User: The target is a PAS domain-containing protein from Kiloniella.

Target sequence: MKALIKFRHSKSQAFYDYWCQLPKTGVLPEKKHLKPEQIPNLLATMIVYELVSHDLIRIRLMGSTVEERFGGRRTGTNYLDMVEDHRKFSASAALWAQVENSCGMYALLEQELVSGRLAYIEALGLPVSNDEGKYPVLFFQSNEVHKDNDEPREKSQQDLVNDDDSLLKYIRVVERSYFDLGMGIPELRD

Starting binder: ERRIVTISWKIDKDGNATLTVTDEDGNPIPRVDIPDFSEDDFDEFLRNRNFLRLFRRLLRRRVQ

Advisor: All structures and outcomes here are computed, and no experiment supports these predictions of binding.

User: What does D43L+E44R+L46M do?

Advisor: Computed binding goes up sharply, so this mutant becomes the template, the best design so far. In the binder's first helix, Asp43 hydrogen-bonds to target Ser90, whereas Leu43 rests against Ser90, Ala93 and Ala94, a largely nonpolar patch that plausibly suits leucine. Binder Met46 trades leucine's contact with target Ala94 for Tyr178 and a backbone hydrogen bond to Asn101, while Arg44 grazes target Phe89. The binder also shifts, and its Glu39 gains a salt bridge to target Arg176. No single mutation can take the credit.

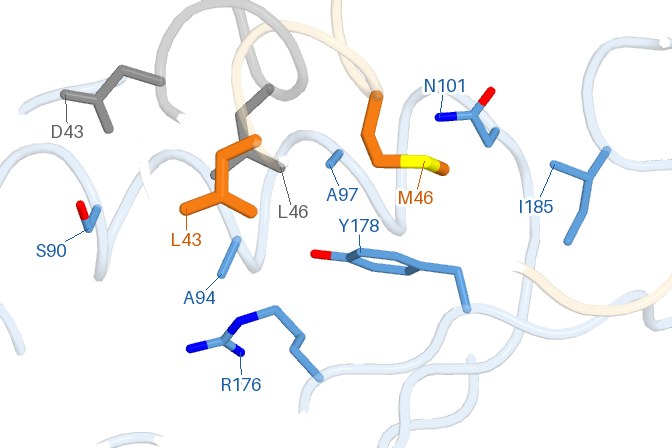
D43L and L46M near target Ser90, Ala94, Asn101 and Tyr178, with the old binder overlaid on the new pose, old side chains gray, new ones orange and target residues blue. The close-ups each come from a single predicted structure, whose polar contacts are dashed; a bond that most other predictions lack is treated as absent in the text.

User: How about I11R+F51M+L52R?

Advisor: It ranks about the same, and the template stays. Binder Arg11 keeps the backbone pairing with target Val174 and adds a hydrogen bond to Val173, but approaches the like-charged Arg172. Binder Arg52 still touches target Leu188 and adds hydrogen bonds to Asn101 and Pro186, while position 51 has no lasting contact either way. Binder Ile4 loses its backbone pairing with target Ile185, so gains and costs may cancel.

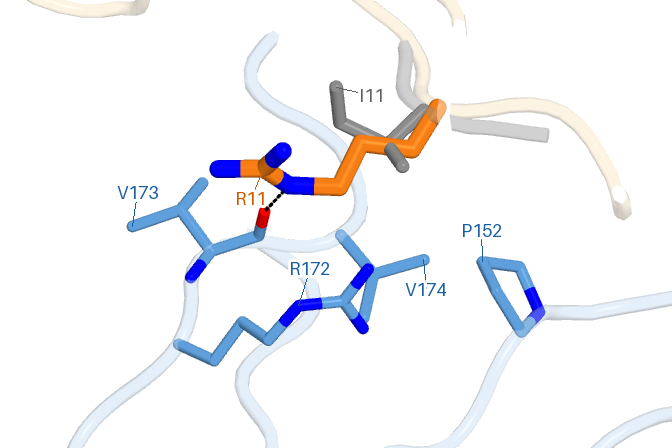
I11R beside target Arg172, Val173 and Val174.

User: And I4E+K13R+G15S+L52N?

Advisor: The calculation strongly disfavors it and finds no reliable placement for the binder. The template's Ile4 and Leu52 both lean on target Leu188, so making them polar may remove useful hydrophobic contact. Binder Lys13 and Gly15 have little or no target contact, though replacing a glycine could strain the fold.

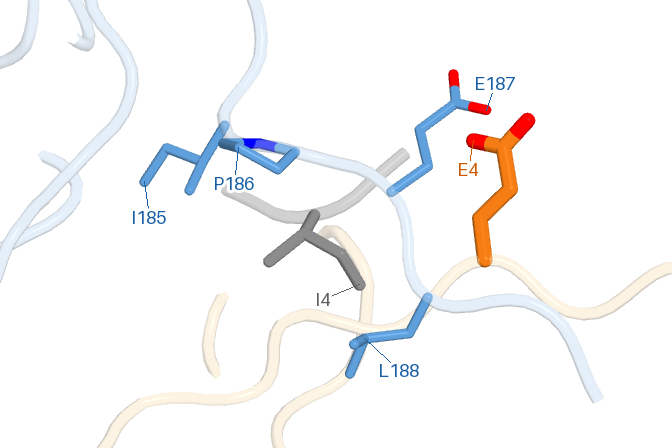
I4E, overlaid on the template's pose, near target Ile185 and Leu188.

User: What happens with R2D+I7L+F55Y?

Advisor: This mutant ranks far worse, with no dependable pose. Binder Ile7 pairs its backbone with target Tyr178 and touches Ile185; leucine, less inclined to form strands, may support that pairing poorly. Binder Asp2 could also repel target Glu187, which Arg2 brushes. Binder Phe55 has no persistent contact to lose.

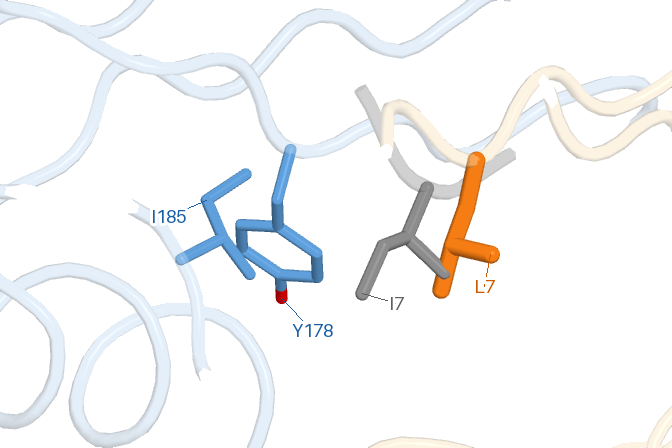
I7L, overlaid on the template's pose, beside target Tyr178 and Ile185.

User: What about R3L+F55P?

Advisor: Computed binding drops steeply, and the binder's position becomes uncertain. Its Arg3 forms a salt bridge with target Asp180 and a hydrogen bond to the Gly182 backbone, which a leucine side chain cannot do. Pro55 may also disrupt the binder's second helix.

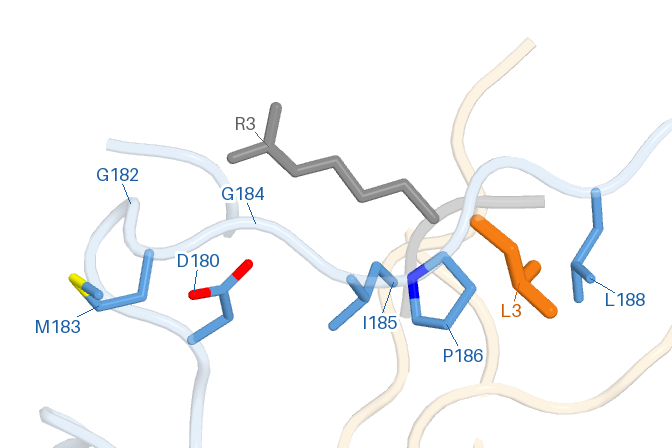
R3L near target Asp180, Gly182 and Gly184.

User: How does W9Y+K13T+M46L fare?

Advisor: It is heavily disfavored, and no convincing complex emerges. In the template, Trp9 lies against target Val173, Met46 against target Tyr178, and Lys13 skims target Asp150 and Glu151. Leu46 merely restores the starting residue, and these contacts do not single out a cause.

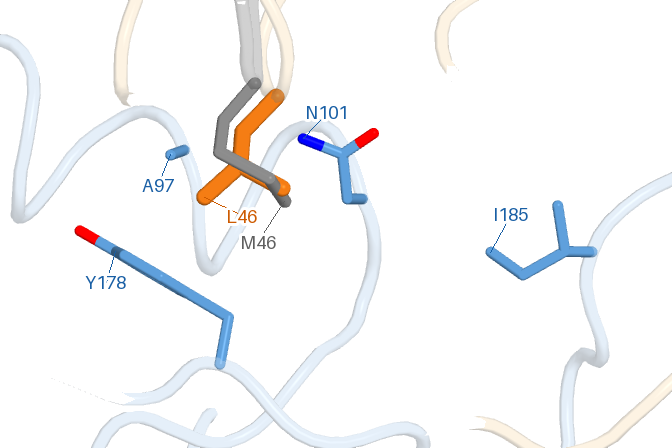
M46L among target Ala97, Asn101, Tyr178 and Ile185.

User: And I7W+S8W+F55Y?

Advisor: It ranks far worse. Both tryptophans touch more of the target than the residues they replace, including Phe179, and binder Tyr55 reaches target Ile185. But the strand slips: binder position 7 pairs with target Asp180 instead of Tyr178, and binder Val5 loses target Leu4 and Asp180. The added bulk probably forces a less suitable register.

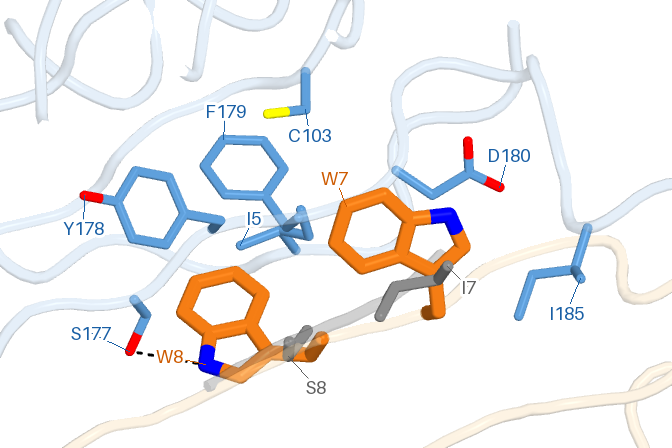
I7W and S8W near target Ser177, Tyr178, Phe179 and Asp180, with the old binder overlaid on the new pose.

User: What does I4V+M46T give?

Advisor: A large fall in computed binding, without a trustworthy pose. Both side chains shrink, which may loosen binder position 4 from target Leu188 and position 46 from target Tyr178. Threonine also suits a helix less well than methionine.

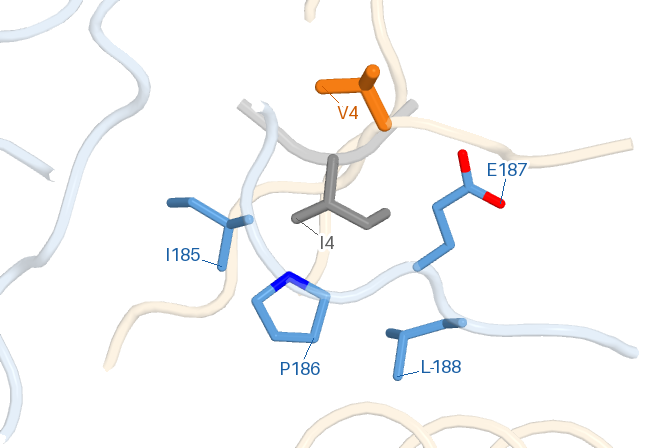
I4V, overlaid on the template's pose, near target Ile185 and Leu188.

User: How about E1D+E39L+F42H?

Advisor: The calculation strongly disfavors this mutant and cannot place it with confidence. Binder Leu39 cannot keep Glu39's salt bridge to target Arg176, and His42 is more polar than the phenylalanine lying against target Arg176 and Tyr178. Either could matter. Binder Asp1 simply retains the negative charge that sits near target Glu187 in the template.

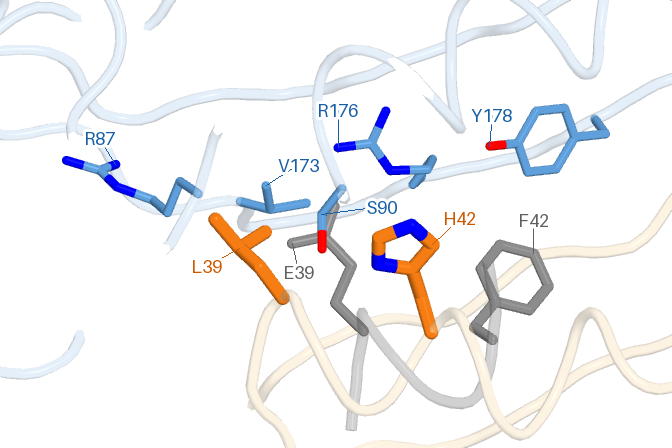
E39L and F42H near target Val173, Arg176 and Tyr178.

User: What about T6I+V21L?

Advisor: It ranks better and becomes the template. Binder Thr6 touches target Leu4 and Phe179, whereas Ile6 nestles against Leu4 and Ile5. On the binder's second strand, Leu21 reaches target Leu188, where valine makes no stable contact. Both plausibly improve hydrophobic packing.

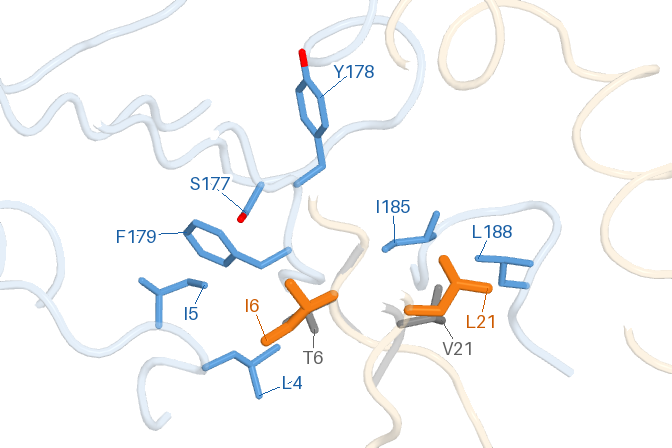
T6I and V21L with target Leu4, Ile5, Phe179 and Leu188.

User: And W9L+N48R+R49K?

Advisor: Computed binding goes up, and these mutations join the template. Binder Leu9 keeps the backbone pairing with target Arg176 but gives up tryptophan's contact with Val173. Binder Lys49 loses arginine's salt bridge to target Glu187, and position 48 remains unengaged. Binder Phe51 now settles against target Asn101 and Ile185, so the benefit may be indirect.

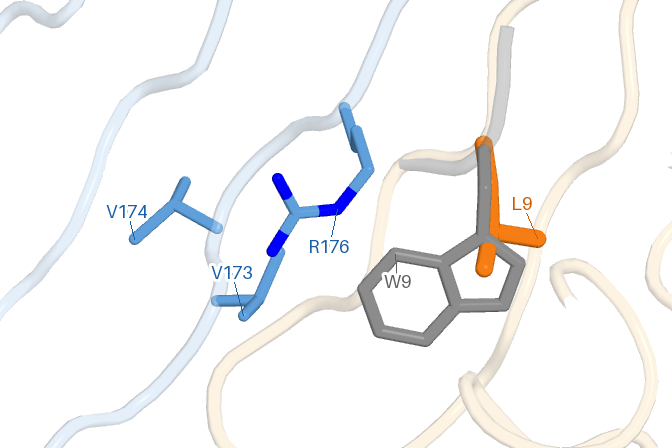
W9L beside target Val173, Val174 and Arg176.

User: What happens with D12I+R44Y?

Advisor: It ranks much worse. Binder Ile12 loses aspartate's faint contact with target Arg172, and Tyr44 loses arginine's packing against target Phe89. Binder Asp40 also leaves Phe89, and Lys10 leaves target Glu175, suggesting that both helix and strand loosen.

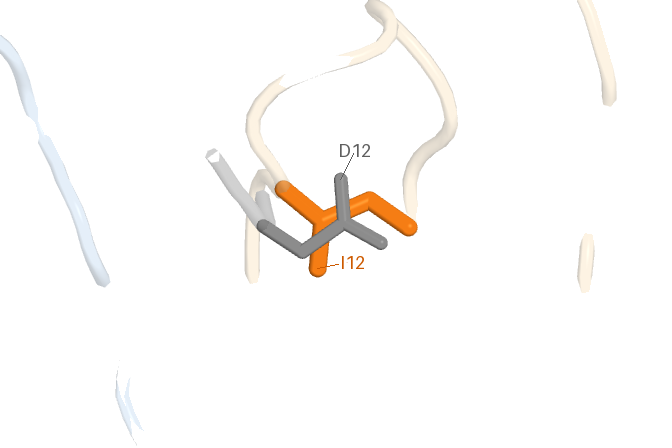
D12I, with no target residue close enough to draw.

User: How does E1M+D14K+V32A+F45I do?

Advisor: The calculation favors it, making it the template. Binder Met1 just brushes target Glu187, which Glu1 does not steadily touch, and the other positions have no lasting target contact before or after. The contacts do not explain the gain.

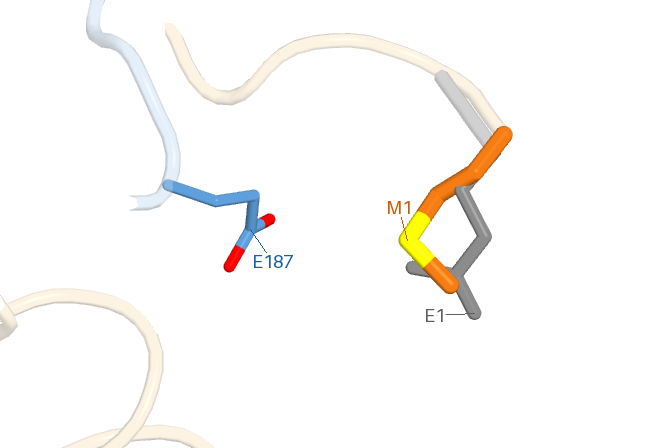
E1M near target Glu187.

User: What about F42Y+N50H+L52F?

Advisor: Computed binding goes down sharply. Binder Tyr42 and His50 add hydrogen bonds to target Arg176 and Asn101, respectively. However, binder Phe52 abandons leucine's place on target Ile185 and Glu187 for Cys103, Tyr178 and Phe179, while binder Ile7 loses target Ile185 and Leu43 loses target Ala93. The rearrangement seems to cost more than it adds.

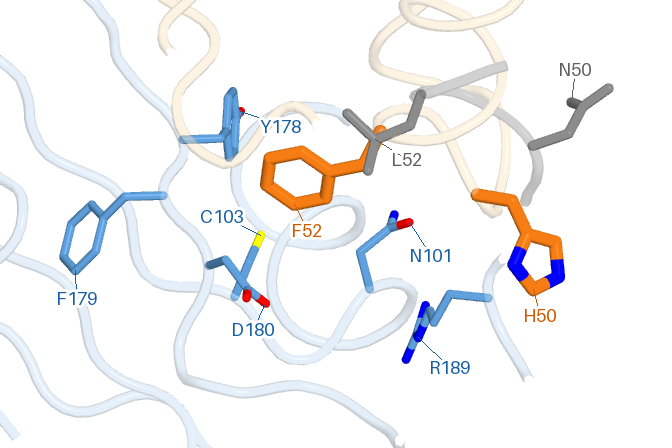
L52F and N50H near target Asn101, Cys103, Tyr178 and Phe179, with the old binder overlaid on the new pose.

User: And V5T+L9F+L52F?

Advisor: It is strongly disfavored. Binder Thr5 keeps its pairing with target Asp180 but loses valine's hydrophobic contact with Leu4, a possible cause. Binder Phe9 adds nothing to leucine's backbone pairing, and Phe52 stays on target Ile185 while trading Glu187 for Pro186 and Leu188.

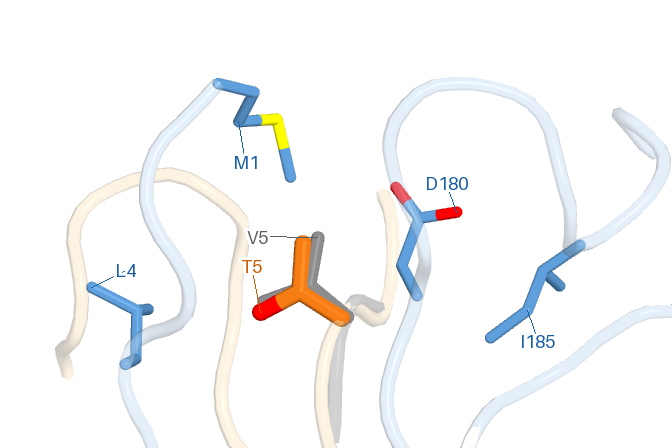
V5T near target Leu4, Asp180 and Ile185.

User: Which design is best overall?

Advisor: The template carrying D43L+E44R+L46M, T6I+V21L, W9L+N48R+R49K and E1M+D14K+V32A+F45I. It ranks far better than the start, and its interface is predicted with confidence.

Final binder: MRRIVIISLKIDKKGNATLTLTDEDGNPIPRADIPDFSEDDFLRIMRRKNFLRLFRRLLRRRVQ

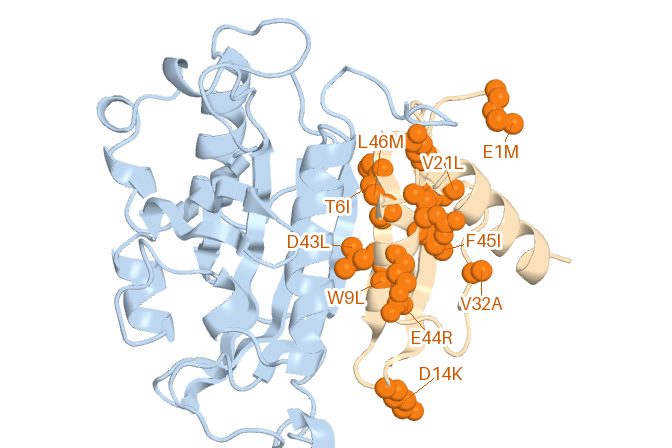
The final complex, with the target pale blue, the binder pale orange and side chains that differ from the start as orange spheres.

User: What does this target want from a binder?

Advisor: The predictions favor a binder strand whose positions 5, 7, 9 and 11 pair backbone to backbone with target Asp180, Tyr178, Arg176 and Val174. Branched nonpolar side chains at binder positions 5 to 7 cover target Leu4, Ile5 and Ile185, and leucine suffices at 9.

They also favor a helix alongside, with hydrophobic Phe42, Leu43 and Met46 around target Tyr178, and Leu43 reaching target Ala93 and Ala94. Charged binder residues border this patch: Glu39 meets target Arg176, Arg47 meets target Glu100, and Arg44 lies on target Phe89. From the second helix, binder Phe51 and Leu52 cover target Ile185.

Because the mutations come in groups, the warnings are tentative. The calculation disfavors mutants with tryptophans at binder positions 7 and 8, polar replacements at 4, 5, 42 or 46, phenylalanine at 52, proline in the second helix, or lost charges at 3, 39 or 44. Extra contacts appear to be worth little when they disturb the strand's register or the packing around it.